The binder covers a surface of the phosphoserine phosphatase RsbU from Planctomycetia that combines strands, neighbouring loops and a helical stretch near the end of the chain. It is an 82-residue minibinder, and it meets this surface mainly through one long helix, with some contacts from its strands.

Target sequence: MSTTTSMANSDSKMKCMEVWGGHGSRENHLARPGLDIWIRSHSVSDSEAGGSDLHLLSSCSSGRVTRMMMADICSQGSQFEELVDELRELMKRNINTIRQTRIVQQINHQLEESSELGCFATVMVGTYFSPTRSLSLCNTGHPPPLLFRAAEQKWSVLKKKPAGSPQTTGWLGVVNVDEYQHFQTKLQPGDMILSYSDTLTQCQTSTGQTLGIHGLLDRVRSLAFDEPNQLLARLIQQIKSEDPVNLAIDDTTVLLCKATSTSVPWLDNLLAPFRYLQGATDKTYMD

Starting binder: GREVEILDVYILGMVYDPATNILTVTALIIYEDSNGNIQTVTVTFNLEVDKDIDDEEFLREDLMMQFTLYVDRVKHELNEQQ

Here is the predicted structure of the unmutated complex.
Amino acid sequence: MSTTTSMANSDSKMKCMEVWGGHGSRENHLARPGLDIWIRSHSVSDSEAGGSDLHLLSSCSSGRVTRMMMADICSQGSQFEELVDELRELMKRNINTIRQTRIVQQINHQLEESSELGCFATVMVGTYFSPTRSLSLCNTGHPPPLLFRAAEQKWSVLKKKPAGSPQTTGWLGVVNVDEYQHFQTKLQPGDMILSYSDTLTQCQTSTGQTLGIHGLLDRVRSLAFDEPNQLLARLIQQIKSEDPVNLAIDDTTVLLCKATSTSVPWLDNLLAPFRYLQGATDKTYMD
Amino acid sequence: GREVEILDVYILGMVYDPATNILTVTALIIYEDSNGNIQTVTVTFNLEVDKDIDDEEFLREDLMMQFTLYVDRVKHELNEQQ
């Protein structure tokens, strides 16, 4: 028997696995098809509400889409705890929104409406689509992640490309809006992304200088490891060894993603029409 | 109870509106319900073409990802109705 029902879906919440941080010290490992994720977090707050370093992972039931979010409150005002609570609710409400850019836009707008002057958050959202090994990042104010390319065995800072390459524009009339930094890349098996709270780059070296993004990159490049979780542990230990105050008084989160060779089969009849879709001005798309 | 299983999905049509940058996709979903019976449902999704993606392959993959998420939502809704 066949039934026909129109299921108009816009913002219905997707039922996915969620992993939250912000309570004490935690180590989490999430294995999804095509992607392994390790998280180490430490909150210096003893409250049940945790600290201001927040992260959330959500993955669809099939494992085809994994979404990762890191956030931090940057506030000096009297509303600090209320803003942290609101950000947690905004992250929960928005992480499963279909479009990644809308997630960041909605969180930013809703925090701006709620905050005192000079109170804001940094947010970074990553979406990994395992069938195509495609990673999309949307960043507003969060430190840029580090990228490891297994083919080259090298770490680099993941940065938006300069807008000096007009040959890469595939759509007429598209205007890049630069308020949010957007990155897209493919990950091959063995490639890794390291995301981290600003606490790491604000740490001190043994010579008393601030570590910074390039200092962090240098440490990551210098560490030997057999497994990705070992890299995180050695990185944290290395930074702690350089000055006694490092990571002792501030919340810390590090998140490492590794692309793996485990694949999720495509349903070719599901995705085949999208392979033939042309640009917005192409008149030969779908009949 | 047994979880709903999506058996197959057929795209019945796609309509792109360049004024809104919305790609409307109508799909037929064939699924096995919690009792093991084969059922169908027809659904329509509004996918948004992201103008900030300048690589055509990444844009297609973004649309595929959106569609995949919508199908996953239908699976969850069907499970809640069982």

All structures and binding outcomes here are computer predictions, not measurements. Each variant is made from the running best and compared with it, beginning with the starting binder.

## Variant 1

Does the p.Phe58Ser variant lose affinity for the target? Yes, predicted affinity is lost. Early in the binder's helix, Phe58 lies against target strand residues Gln184, Thr185 and Lys186. Serine, probably too small to cover them, makes no lasting contact. The binder shifts and loses salt bridges from its Glu48 and Glu57.

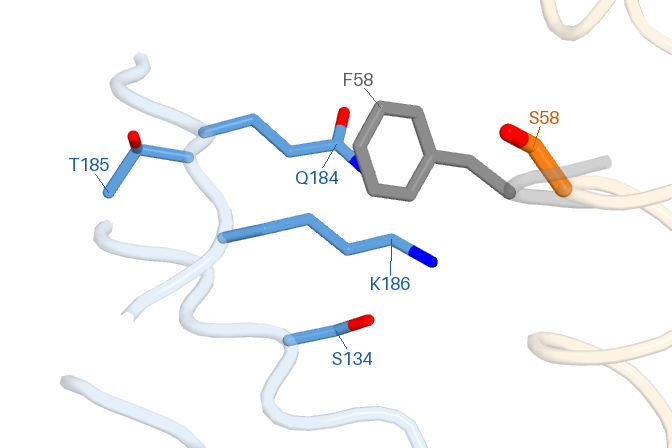
The p.Phe58Ser edit beside target Gln184, Thr185 and Lys186, with the old side chain gray, the new one orange and target residues blue. In every panel, a dashed line is a polar contact in that particular model; the text counts only contacts that most of the models share.

## Variant 2

Does p.Val74Asn improve binding to the target? No, it makes predicted binding far worse. Val74, in the binder's helix, has no consistent target contact, so contacts do not explain why the variant cannot be placed reliably. Asparagine may destabilize the binder's own fold.

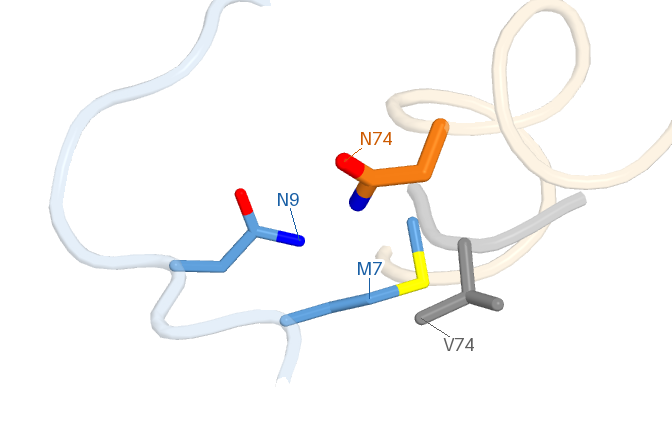
The p.Val74Asn variant laid onto the earlier pose, near target Met7 and Asn9.

## Variant 3

What does p.Tyr70Glu do to the binder's affinity? It lowers the computed affinity. Tyr70, on the binder's helix, rests against target loop residue Ile98, whereas with glutamate the binder's placement is uncertain. A carboxylate is probably a poor partner for that hydrophobic side chain.

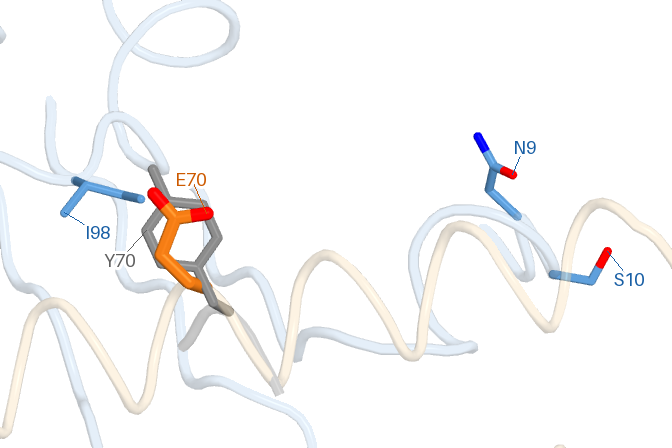
The p.Tyr70Glu edit with target Asn9, Ser10 and Ile98.

## Variant 4

Does the p.Arg73Leu variant lose affinity? Yes, it is predicted to. The binder's helical Arg73 hydrogen-bonds to the backbone of target Asn96 and touches Ile98. Leucine's side chain cannot donate that bond and meets target Met7 instead. New contacts near the target's N-terminus apparently fail to compensate.

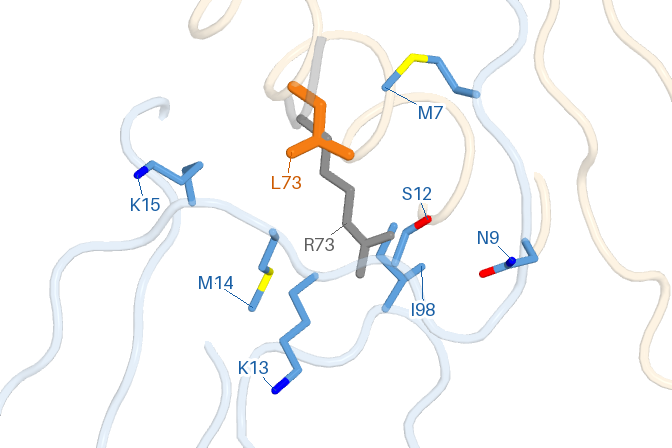
The p.Arg73Leu edit among target residues including Met7 and Ile98.

## Variant 5

Does p.Val9Ile + p.Phe58Tyr + p.Leu69Arg improve binding? No, modelled binding is far worse. Originally, the binder's strand residue Val9 touches target Leu270, its Phe58 covers target Gln184 to Lys186, and its helical Leu69 contacts target Val65 and Ile98. The variant has no dependable binding arrangement. Placing arginine's charge among hydrophobic residues is a plausible cause, but the edits' effects cannot be separated.

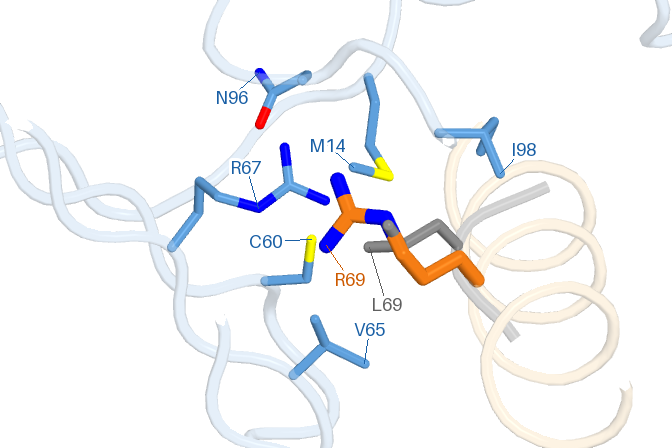
The p.Leu69Arg edit with target Val65, Arg67 and Ile98.

## Variant 6

What does p.Ile11Val + p.Glu56Asn + p.Met65Ile do to affinity? It raises predicted affinity, and this variant becomes the running best.

On the binder's first strand, Val11 keeps isoleucine's contact with target Pro273 but not with Phe274. In its helix, Glu56 only grazes target Leu277 to Gly279, and Asn56 has no persistent partner. Binder Ile65 retains methionine's contacts with target Thr127 and Phe129, though not with Val65 in this structure. A less flexible hydrophobic side chain may suit that strand surface, but no single edit can take the credit.

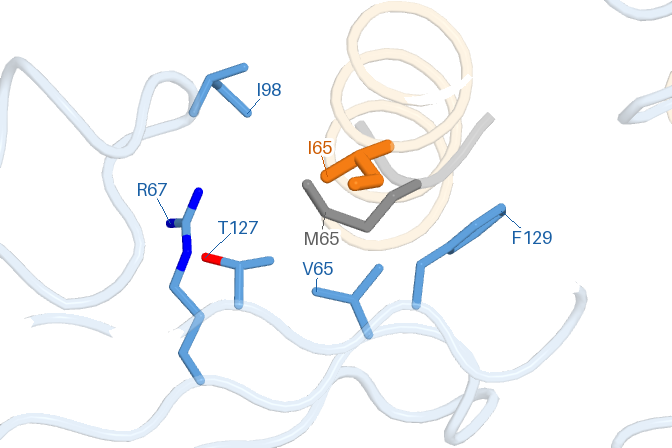
The p.Met65Ile edit with target Val65, Thr127 and Phe129.

## Variant 7

Does the p.Arg60Ile variant lose affinity? No, it gains predicted affinity and becomes the running best. Arg60, in the binder's helix, lies against target Phe274 and Arg275 and hydrogen-bonds to the Phe274 backbone. Isoleucine gives up that bond and, as the binder shifts, nestles against target Phe274, Leu277 and Gln278. A compact nonpolar side chain probably suits this largely hydrophobic helix, and it also removes a positive charge from beside target Arg275.

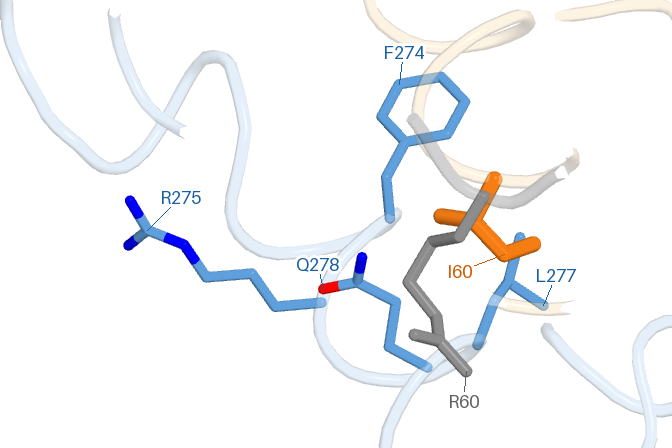
The p.Arg60Ile edit with target Phe274, Arg275, Leu277 and Gln278.

## Variant 8

Does p.Tyr70Lys improve binding? No, computed binding gets worse. Lysine touches target Ile98 just as tyrosine does, so the contacts alone do not explain the drop. A flexible, charged chain may cover isoleucine less well than a broad ring.

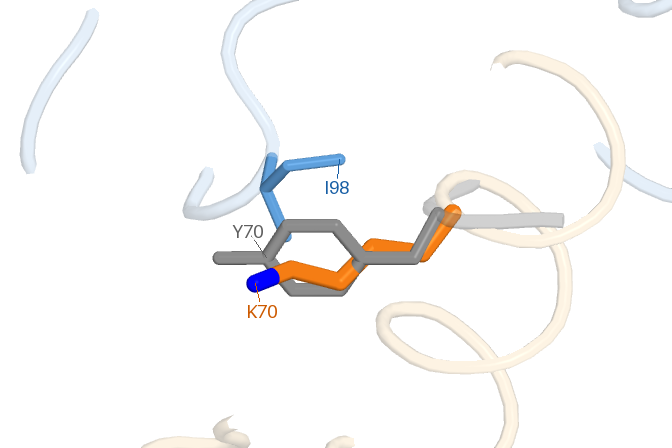
The p.Tyr70Lys edit beside target Ile98.

## Variant 9

What does p.Phe58Ile do to affinity? It is predicted to lower it. Isoleucine still reaches target Gln184 but loses phenylalanine's contacts with Thr185 and Lys186. Together with the serine result, this suggests that the site needs the ring's reach as well as its hydrophobicity.

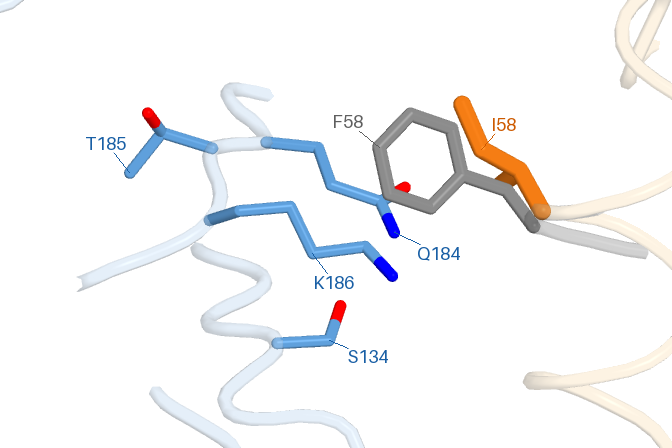
The p.Phe58Ile edit with target Gln184, Thr185 and Lys186.

## Variant 10

Does the p.Leu69Phe variant lose affinity? Yes, the predicted loss is large. Phenylalanine keeps leucine's target partners, Val65 and Ile98, and adds Met14, Cys60 and Arg67. However, the binder moves, breaking hydrogen bonds from its Glu61 to target Thr132 and from its Asp72 to the backbone of target Ser61. The ring seems too bulky to fit without disturbing the helix's other interactions.

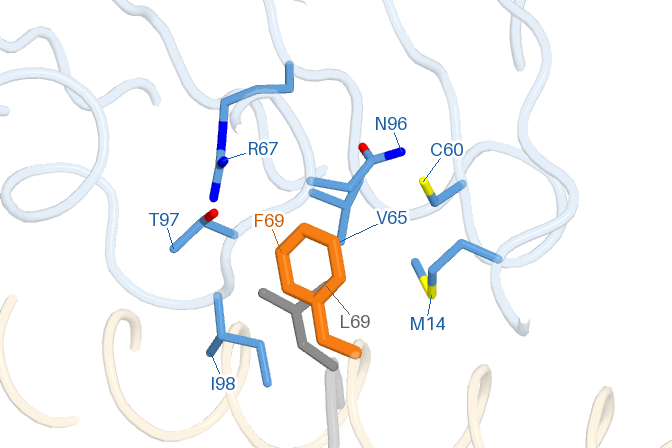
The p.Leu69Phe edit with target Met14, Cys60, Val65, Arg67 and Ile98.

## Variant 11

Does p.Leu63Phe improve binding? No, binding is expected to worsen. Both side chains at this binder helix position contact target Phe274, and the variant adds a contact between binder Ile53 and target Gln184. These contacts offer no clear reason for the decline.

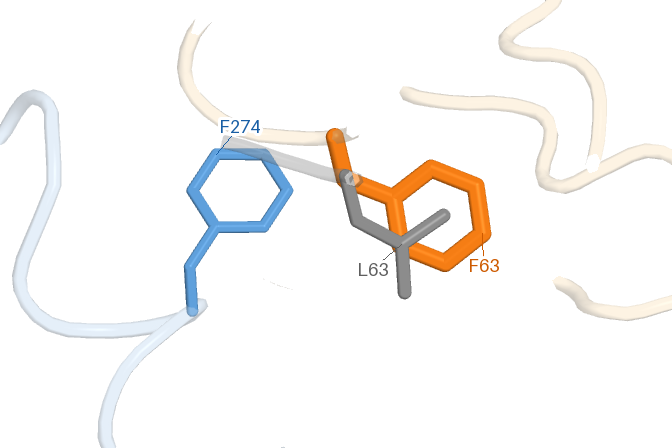
The p.Leu63Phe edit beside target Phe274.

## Variant 12

What does p.Arg73Leu do to affinity in the current running best? It again lowers predicted affinity. Leucine trades arginine's hold on target Asn96 and Ile98 for contact with Met7. The binder shifts, gaining hydrogen bonds near the target's N-terminus but losing the one from its Glu61 to target Thr132. The same outcome in two backgrounds suggests that arginine's grip on the loop matters.

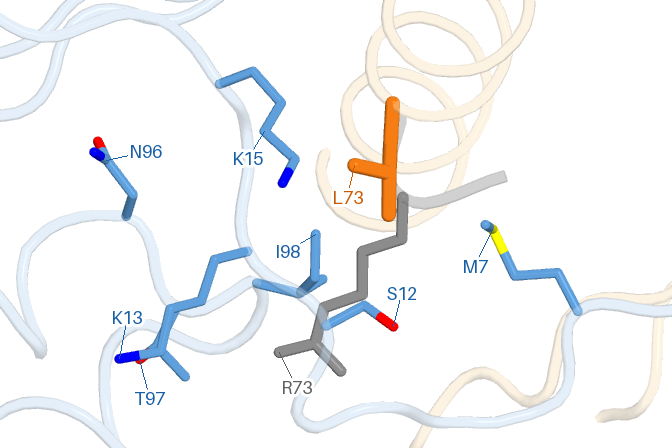
The p.Arg73Leu edit with target Met7, Asn96 and Ile98.

## Variant 13

Does the p.Tyr70Val variant lose affinity? Yes, modelled affinity falls. Valine preserves the contact with target Ile98, but offers less surface and is less comfortable in a helix. Since acidic, basic and small hydrophobic replacements all fare worse, tyrosine's ring is probably the useful feature.

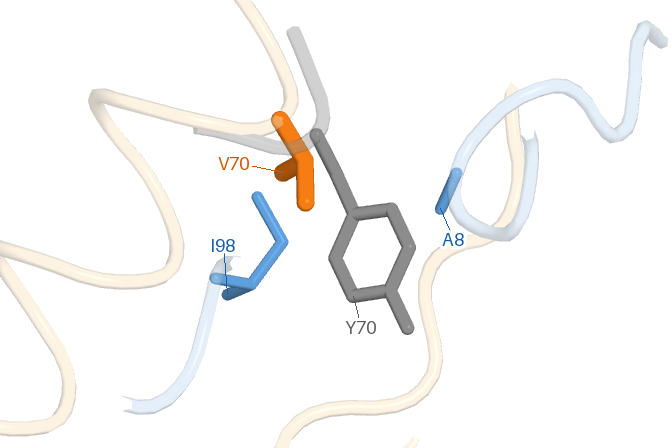
The p.Tyr70Val edit with target Ala8 and Ile98.

## Variant 14

Does p.Gln39Lys + p.Met64Glu + p.Ile65Ala improve binding? No, predicted binding is far worse, and no convincing complex emerges. Binder strand residue Gln39 has no regular target partner. In the binder's helix, Met64 contacts target Phe129, Leu271 and Phe274, while Ile65 now contacts target Val65, Thr127 and Phe129. Burying a charge and shrinking its neighbour probably spoil this hydrophobic centre, although none of the edits is tested alone.

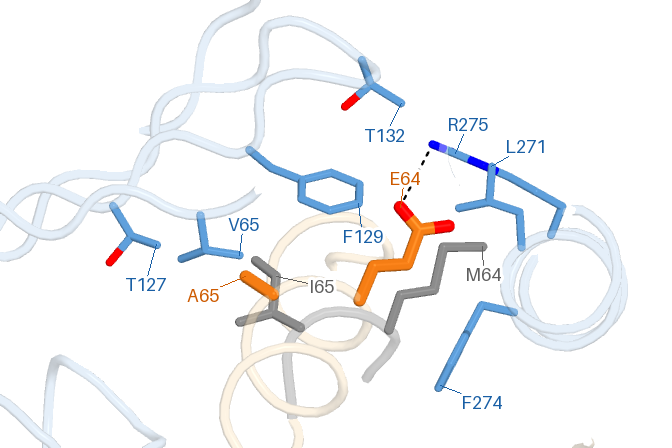
The p.Met64Glu + p.Ile65Ala edits with target Val65, Thr127, Phe129, Leu271 and Phe274.

## Variant 15

What does p.Lys75Glu do to affinity? It lowers the expected affinity. Late in the binder's helix, Lys75 touches target Ser61. Glutamate hydrogen-bonds to that serine, but binder Asp72 loses its bond to the serine's backbone. The two nearby carboxylates may repel each other or compete for the loop.

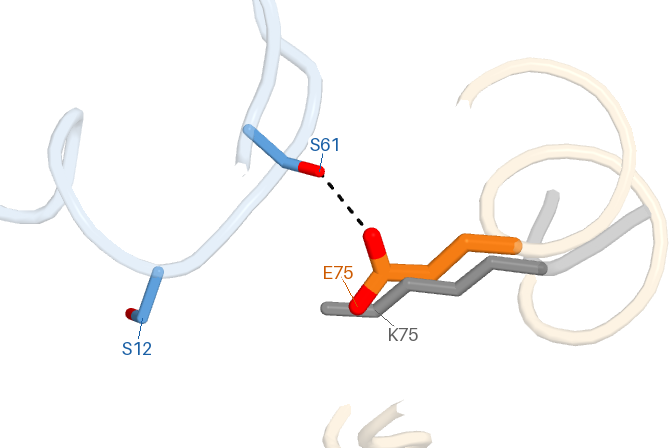
The p.Lys75Glu edit with target Ser12 and Ser61.

## Variant 16

Does the p.Glu61Asp variant lose affinity? No, it gains computed affinity and becomes the running best. At this binder helix position, aspartate keeps glutamate's hydrogen bonds to target Thr132 and Ser134 and its salt bridge with Lys186. It also fits against Ser134 as well as Thr132. The shorter chain may hold the same polar network more snugly, with less flexibility to surrender.

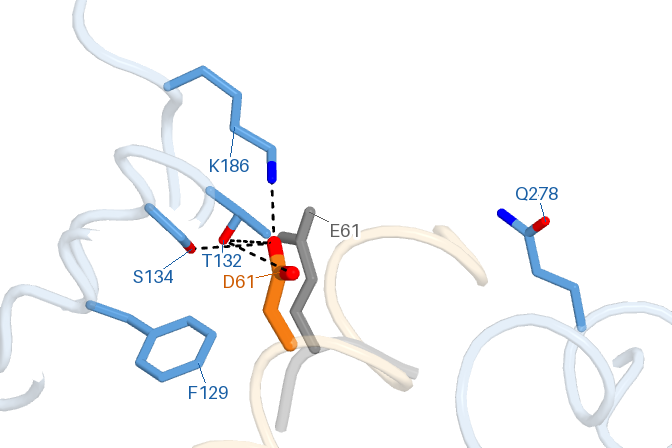
The p.Glu61Asp edit with target Thr132, Ser134 and Lys186.

## What the predictions favor

The best design carries p.Ile11Val + p.Glu56Asn + p.Arg60Ile + p.Glu61Asp + p.Met65Ile. It is predicted to bind far better than the start, with a confidently modelled interface.

Final binder: GREVEILDVYVLGMVYDPATNILTVTALIIYEDSNGNIQTVTVTFNLEVDKDIDDNEFLIDDLMIQFTLYVDRVKHELNEQQ

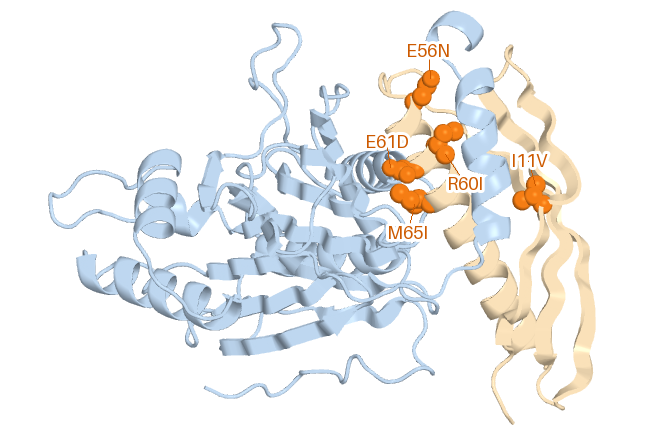
The final complex, with the target pale blue, the binder pale orange and side chains that differ from the start as orange spheres.

The predictions favor a binder helix with a hydrophobic centre. Its Ile60, Leu63, Met64 and Phe67 gather around target Phe274, while its Ile65 and Leu69 cover the area from target Phe129 to Ile98. Aromatic rings are preferred at binder position 58, across target Gln184 to Lys186, and at position 70, against target Ile98.

Around that centre, they favor specific polar side chains on the binder: a short acid at 61 for target Thr132, Ser134 and Lys186, arginine at 73 for the target's Asn96 backbone, and Asp72 with Lys75 at target Ser61.

They argue against phenylalanine at binder positions 63 and especially 69, glutamate at 75, and asparagine at 74, even though Val74 has no stable target partner. Charges at 64 and 69 also look unfavorable, though that evidence comes only from combined edits.